The target was a resolvase/invertase-type recombinase catalytic domain-containing protein from Planococcus halotolerans.

Target sequence: MRAYGKAAITLGELEKSEKMADIRSVIQEVSETGANVVLVVNEMLGTIREGIFIATVLRNEGYEVKWHKQGILVTL

Starting antibody Fv, numbered sequentially along each chain: VH: EVQLLESGGGLVQPGGSLRLSCAASGFTSSYSSMNWVRQAPGKGLEWVSSIRLKDGSTYYADSLKGRFTISRDNSKNTLYLQMNSLRAEDTAVYYCARMITGPIFIWGQGTLVTVSS VL: QSVLTQPPSASGTPGQRVTISCTGTSSDILGNSSVSWYQQLPGTAPKLLIYGDFIRLSGVPNRFSGSKSGTSASLAISGLRSEDFADYYCGTHDYSLNRSVFGGGTRLEIK

Computed backbone of the complex, before any changes:
Amino acid sequence: MRAYGKAAITLGELEKSEKMADIRSVIQEVSETGANVVLVVNEMLGTIREGIFIATVLRNEGYEVKWHKQGILVTL
Amino acid sequence: EVQLLESGGGLVQPGGSLRLSCAASGFTSSYSSMNWVRQAPGKGLEWVSSIRLKDGSTYYADSLKGRFTISRDNSKNTLYLQMNSLRAEDTAVYYCARMITGPIFIWGQGTLVTVSS
Amino acid sequence: QSVLTQPPSASGTPGQRVTISCTGTSSDILGNSSVSWYQQLPGTAPKLLIYGDFIRLSGVPNRFSGSKSGTSASLAISGLRSEDFADYYCGTHDYSLNRSVFGGGTRLEIK
């Protein structure tokens, strides 16, 4: 596991972040196309640590989240 | 529900110009992009240009040689394609398309541009 | 040209299975990004079938399936029906170059 080169974001900071707001709006936008599963791509997730926190926030919001090679799968 | 409606196509002579418009409605995240994709008669889909909603960055296919300009009026949620120095090979149906992560493209109905003398 | 290569045509008989390939040839684009598949019926705009390599859009029959291995992706259509006559396109996005690309399309004929 490689160390992140900058100070790591906390879970609470991520939960309130513009990144999380963007991810929530993408989930909403994809759901309106008729999709039942949303792929949040690795580009949006960022670091492994950020991805773990994003998955945690989404699970706390009631989503089922699974890991995938291309990102995370969020079941609506 | 997002809807995309193109307009501005028509017949134009070589060397001429046209501006295409695309009215977008419905919810759109800042993380998506608006795109033009064209399809010459009997040919496949060719991505032309995009503008990212988050920061307004624009991107173009190399084949355009700087003849086309994509832009957006955020206040009207309208996408534009300014096409200059038109050539016969630019004849195509031009689709407005929104790209969401995945990637997912959501398509309008298209508008026909015919470049003929 | 296109960094995604599709066969220009495919054919099958009703009830059979056909596979349409989509092969990436530069900068390992399919290894770093997901593929989506679109159906274009004659005279209509493309419509999404599959995204994220294998995820079917709601309402798309399960006889349509997608897969990806290495630099190649496939759309499989089983139980072929006459209404499956269409052009099929793969598409992806290069996030490093911020460019989108589509395959050349495959015309599927039902004999």

All structures and binding outcomes here were computed, and none was measured in an assay.

We began with heavy phenylalanine 27 to leucine, heavy tyrosine 31 to aspartate and light tyrosine 95 to arginine. These rings had rested against target Gln28 and Glu29, Asp22, Val26 and Met44, and Val41 and Glu43, respectively. Predicted affinity fell. Light Arg95 formed a salt bridge with target Glu43, but the heavy replacements kept little contact, suggesting that one charge pair could not repay the lost aromatic packing.

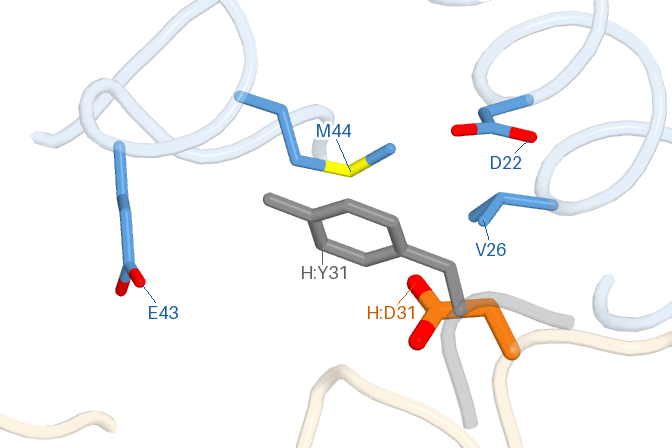
Heavy tyrosine 31 to aspartate near target Asp22, Val26 and Met44, with the old side chain gray, the new orange and the target blue. Here and below, any dashes link polar atoms that lie close in one sampled model; the text counts only contacts that most of the models share.

Next came heavy serine 29 to asparagine, heavy tyrosine 31 to glycine and light tyrosine 51 to leucine. The serine had hydrogen-bonded to target Glu29, and light Tyr51 to the target's Val37 backbone. The predicted loss was large. No reliable pose emerged, perhaps because three anchors changed at once.

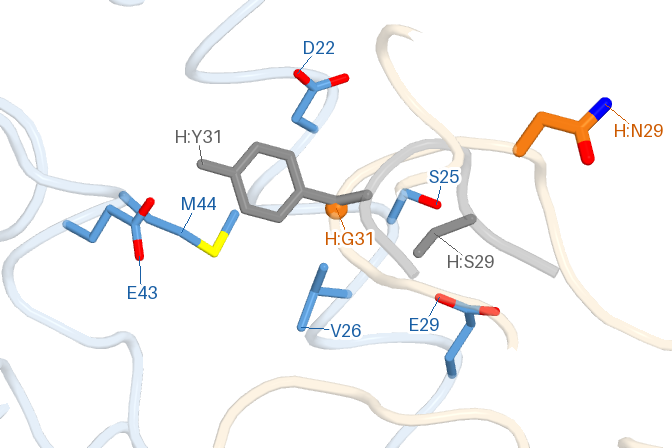
Heavy tyrosine 31 to glycine and serine 29 to asparagine near target Val26, Glu29 and Met44.

Heavy arginine 98 to tryptophan was paired with light serine 34 to arginine. The original arginine made a salt bridge with target Glu29, while the serine grazed target Leu39 and Gln70. This was predicted to be highly damaging. The binder could not be placed confidently; lost charge pairing or added bulk might have been responsible.

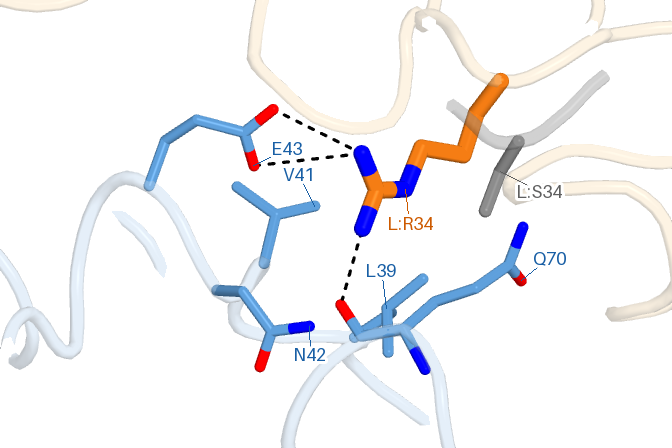
Light serine 34 to arginine near target Leu39 and Gln70.

Light serine 34 to arginine returned with heavy phenylalanine 27 to tryptophan and heavy serine 29 to aspartate, both at positions touching target Glu29. The variant scored far below the current lead. Its pose was uncertain, but an aspartate beside that glutamate would plausibly be repelled.

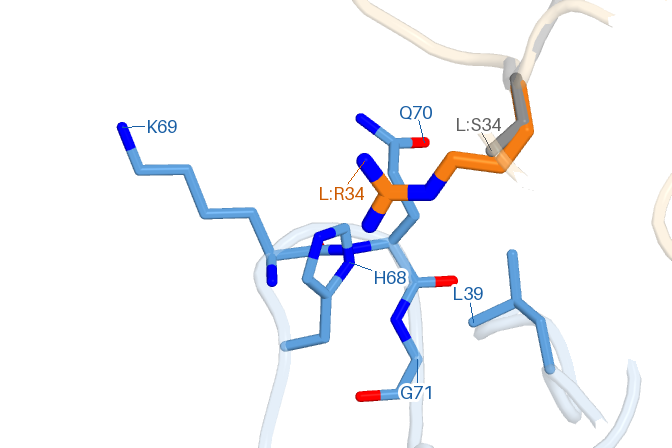
Light serine 34 to arginine, overlaid on the earlier pose near target Leu39 and Gln70.

Another variant took heavy serine 29 to glutamine and heavy arginine 98 to histidine, changing two partners of target Glu29, plus light serine 34 to glutamine at the periphery. It was predicted to be deleterious. Light Gln34 packed against target Gln70, but heavy Gln29 lost steady contact and heavy His98 offered a hydrogen bond in place of the salt bridge, probably a weaker hold on the glutamate.

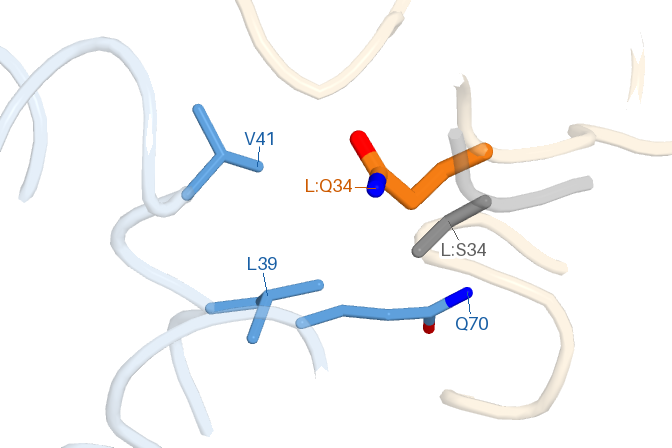
Light serine 34 to glutamine near target Leu39 and Gln70.

We then saw heavy threonine 28 to isoleucine with light asparagine 98 to lysine. The threonine brushed target Glu29, and the asparagine had no stable partner. The pair was predicted to be neutral, leaving the lead unchanged. Heavy Ile28 remained marginal, light Lys98 formed a salt bridge with target Glu43, and heavy Ser32 bonded to target Glu29. The contacts did not explain why nothing was gained.

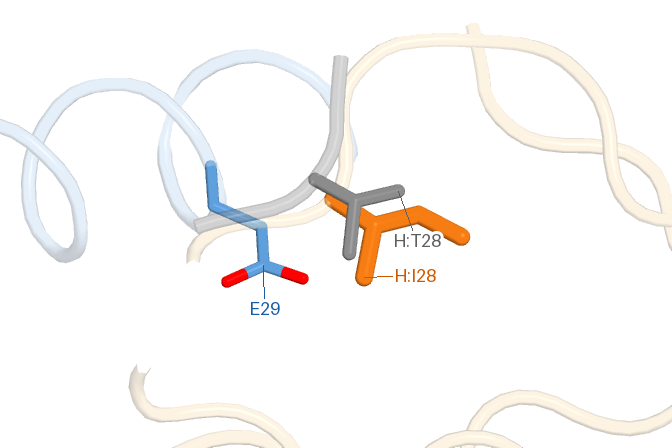
Heavy threonine 28 to isoleucine beside target Glu29.

Light phenylalanine 54 to leucine and tyrosine 95 to threonine replaced rings lying against target His68 and against target Val41 and Glu43, respectively. A predicted loss followed. Both smaller side chains largely lost contact, presumably for lack of reach, and heavy Ser29 lost its backbone bond to target Glu29.

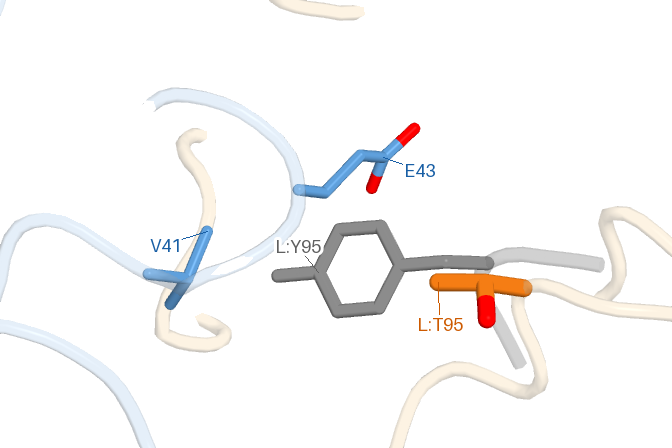
Light tyrosine 95 to threonine near target Val41 and Glu43.

Light glycine 31 to alanine, serine 33 to alanine and serine 34 to valine altered a loop that skimmed target Gln70. They were predicted to be tolerated, without displacing the lead. Light Val34 packed against target Leu39 and Gln70, while the alanines stayed peripheral, apparently adding little.

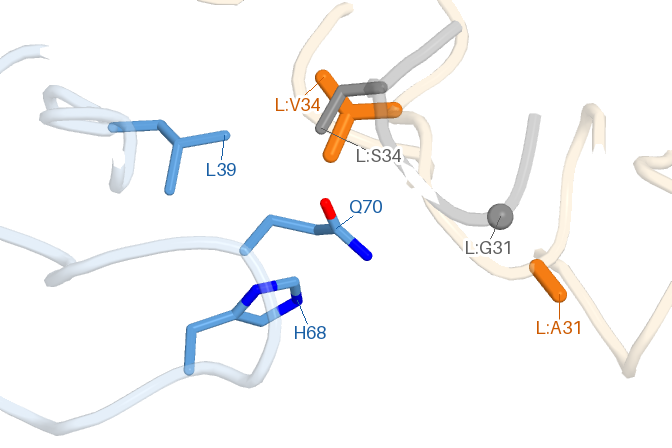
Light serine 34 to valine and glycine 31 to alanine near target Leu39 and Gln70.

Light phenylalanine 54 to leucine recurred with light tyrosine 95 to leucine and light serine 58 to alanine, whose backbone had bonded to that of target Gly34. Predicted affinity dropped. The alanine preserved that bond, but neither leucine reproduced the aromatic packing, again suggesting that broad rings suited these positions.

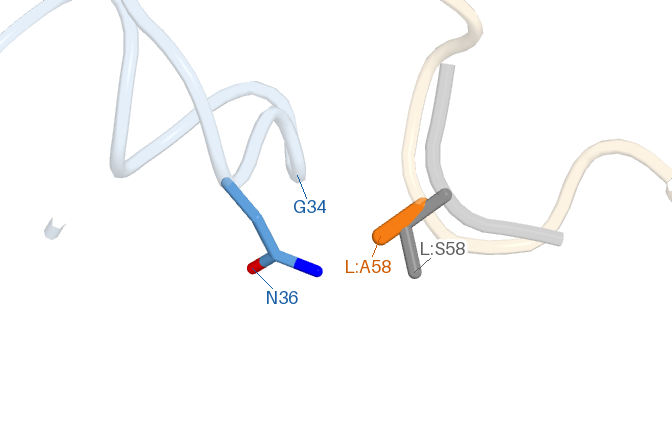
Light serine 58 to alanine near target Gly34 and Asn36.

Heavy threonine 28 to isoleucine was then combined with heavy isoleucine 100 to threonine and light leucine 57 to glutamine. Heavy Ile100 had touched target Glu29 and Val30, and light Leu57 target Ala35. The combination was predicted to be beneficial and became the current lead. Heavy Thr100 and Ser32 hydrogen-bonded to target Glu29, light Gln57 to the target's Thr33 backbone, and the light Gly52 backbone to target His68. A hydroxyl probably suited the carboxylate better than a hydrocarbon had, although no substitution was tested alone.

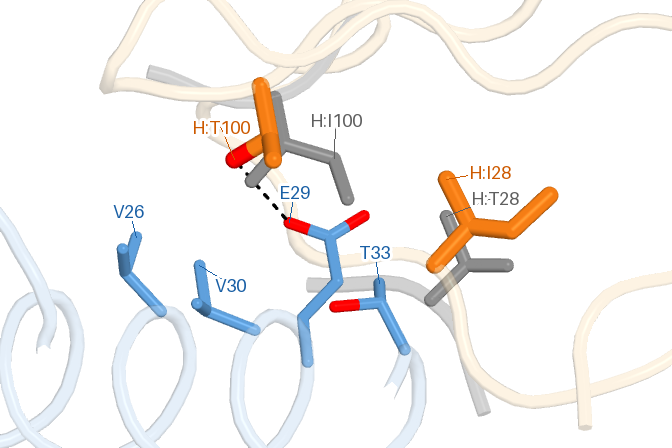
Heavy isoleucine 100 to threonine and threonine 28 to isoleucine near target Glu29 and Val30.

On that background, heavy serine 29 to proline and threonine 100 to asparagine changed two hydrogen-bond partners of target Glu29. Predicted affinity fell steeply. No dependable pose remained; proline has neither a hydroxyl nor a backbone NH to donate, which may have mattered.

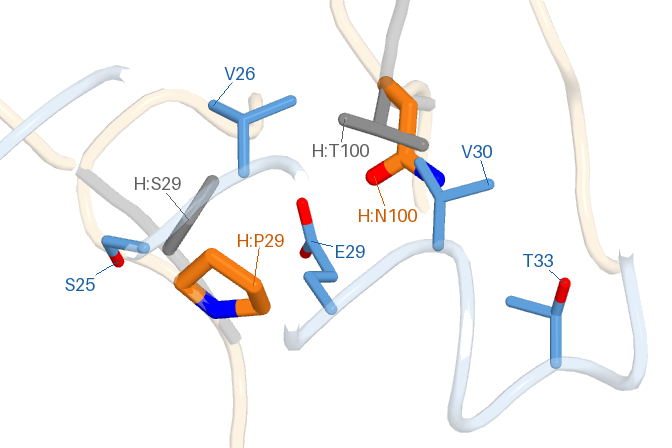
Heavy serine 29 to proline and threonine 100 to asparagine, overlaid on the earlier pose near target Glu29.

Heavy serine 29 to leucine accompanied light aspartate 53 to tyrosine. The serine nestled against target Ser25, Val26 and Glu29, whereas the aspartate scarcely met target His68. The prediction was strongly deleterious. The placement was unresolved, but leucine may have been too large and nonpolar for the serine's niche.

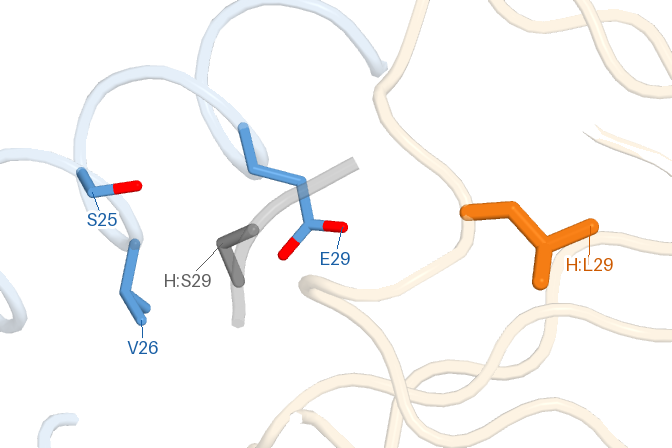
Heavy serine 29 to leucine, overlaid on the earlier pose near target Ser25, Val26 and Glu29.

Heavy arginine 98 to lysine and light tyrosine 51 to histidine changed the partners of target Glu29 and the target's Val37 backbone. This scored far below the current lead and gave no trustworthy pose. Lysine kept the charge, so arginine's geometry or tyrosine's reach may have been important.

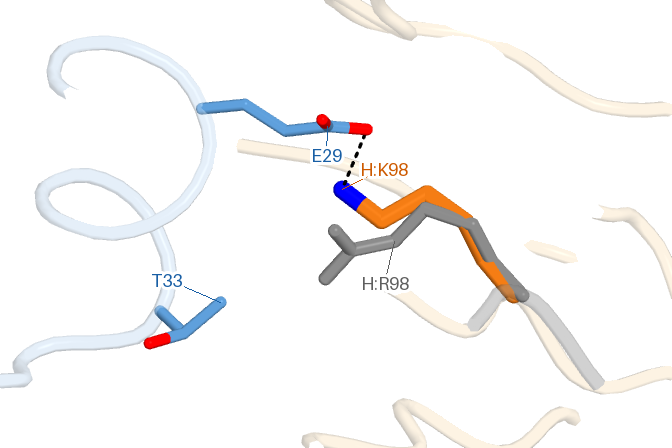
Heavy arginine 98 to lysine near target Glu29 and Thr33.

Light leucine 97 to threonine joined light asparagine 98 to lysine, at two positions without steady target contact. A predicted gain made this the current lead. Light Lys98 paired with target Glu43, heavy Tyr31 packed against the same glutamate, and light Thr97 stayed clear. Heavy Ser29 switched its side-chain bond from target Glu29 to Ser25, and light Gln57 lost its bond. The salt bridge may have helped, but it had also appeared in a neutral variant, so context probably mattered.

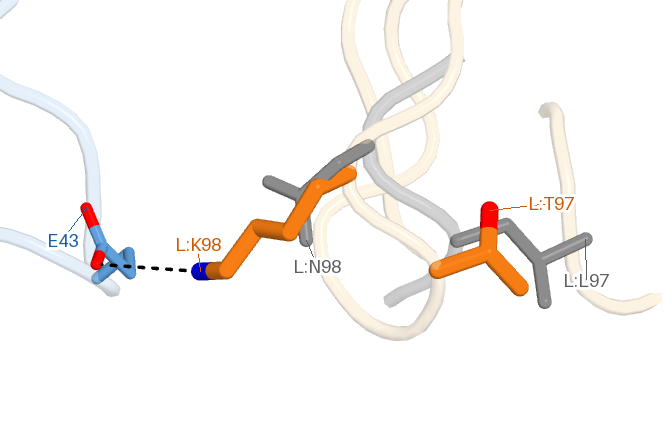
Light asparagine 98 to lysine and leucine 97 to threonine near target Glu43.

Light asparagine 32 to glycine and serine 33 to alanine followed. The asparagine grazed target Gln70, to which the serine's backbone was now hydrogen-bonded. The variant was predicted to be damaging. That bond disappeared although alanine has the same backbone, suggesting that the loop had shifted.

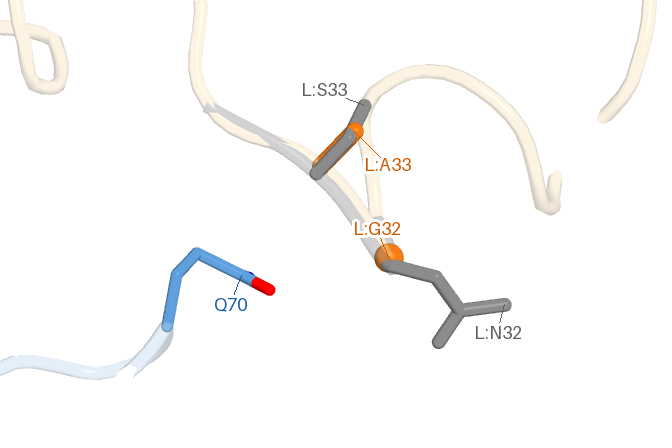
Light serine 33 to alanine and asparagine 32 to glycine near target Gln70.

Light serine 33 to alanine was also tried with light serine 34 to valine, whose original side chain brushed target Leu39, His68 and Gln70. The predicted loss was large. The valine packed against target Leu39 and Gln70, but backbone bonds from light positions 33 and 52 vanished. Both substitutions had been tolerated in an earlier variant, perhaps because those bonds had not yet formed.

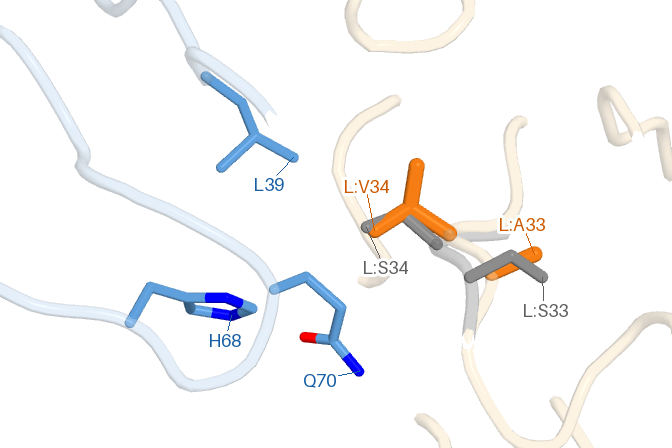
Light serine 34 to valine and serine 33 to alanine near target Leu39, His68 and Gln70.

Heavy serine 32 to asparagine came with heavy threonine 101 to isoleucine. The serine bonded to target Glu29; the threonine bonded to the target's Leu39 backbone amid Val26, Val41 and Met44. Predicted affinity fell sharply. Without a credible pose, we could only infer that small hydroxyl-bearing residues fitted these sites better.

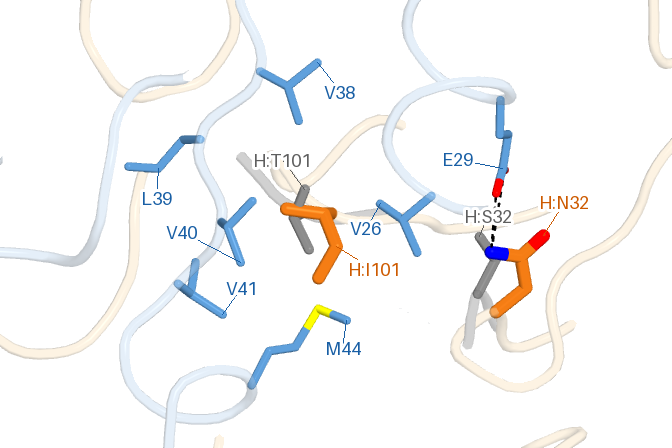
Heavy threonine 101 to isoleucine and serine 32 to asparagine near target Glu29, Leu39 and Met44.

Light serine 34 to glycine, at the interface's edge, was paired with light tyrosine 51 to phenylalanine, removing the hydroxyl bonded to the target's Val37 backbone. This was predicted to be very damaging. No pose was convincing, and either the missing hydroxyl or a looser loop could have been the cause.

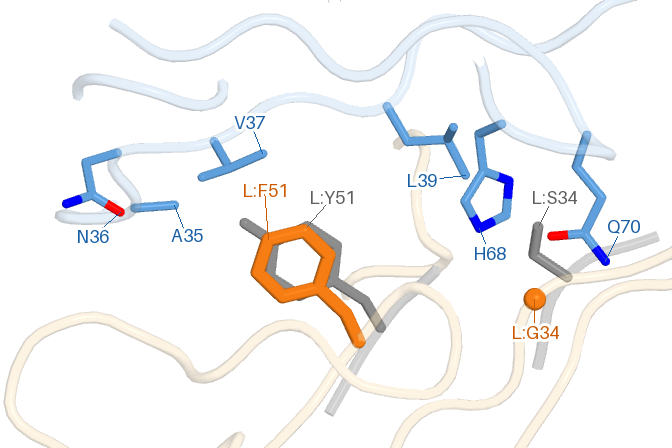
Light tyrosine 51 to phenylalanine and serine 34 to glycine near target Val37, Leu39 and Gln70.

The best design therefore carried heavy Ile28 and Thr100 with light Gln57, Thr97 and Lys98. It scored far above the start in predicted binding, with a moderately confident interface.

Its sequence was: VH: EVQLLESGGGLVQPGGSLRLSCAASGFISSYSSMNWVRQAPGKGLEWVSSIRLKDGSTYYADSLKGRFTISRDNSKNTLYLQMNSLRAEDTAVYYCARMTTGPIFIWGQGTLVTVSS VL: QSVLTQPPSASGTPGQRVTISCTGTSSDILGNSSVSWYQQLPGTAPKLLIYGDFIRQSGVPNRFSGSKSGTSASLAISGLRSEDFADYYCGTHDYSTKRSVFGGGTRLEIK

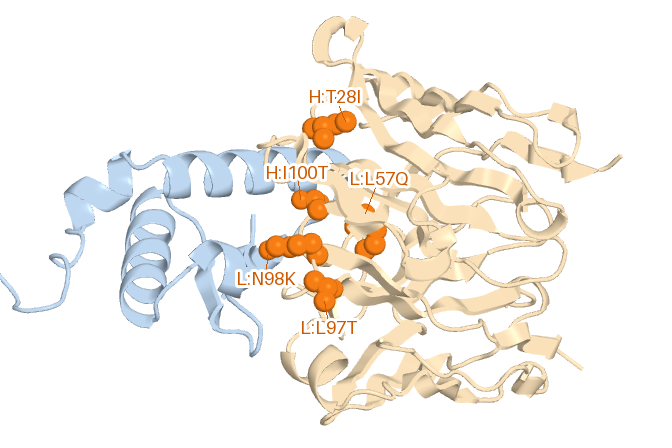
The final complex, with the target pale blue, the binder pale orange and changed side chains as orange spheres.

Overall, the predictions favored surrounding target Glu29 with heavy Arg98 and small hydrogen-bond donors at heavy 29, 32 and 100. Other target acids met lysines: heavy Lys54 at Glu18 and Asp22, and light Lys98 at Glu43. Aromatic rings at heavy 27 and 31 and light 54 and 95 supplied packing, while the hydroxyls of light Tyr51 and heavy Thr101 reached the target backbone at Val37 and Leu39. Although substitutions always came in groups, the predictions argued against shrinking those rings, removing those hydroxyls, replacing heavy Ser29 or Arg98, or disturbing the light loops once they bonded to target His68 and Gln70.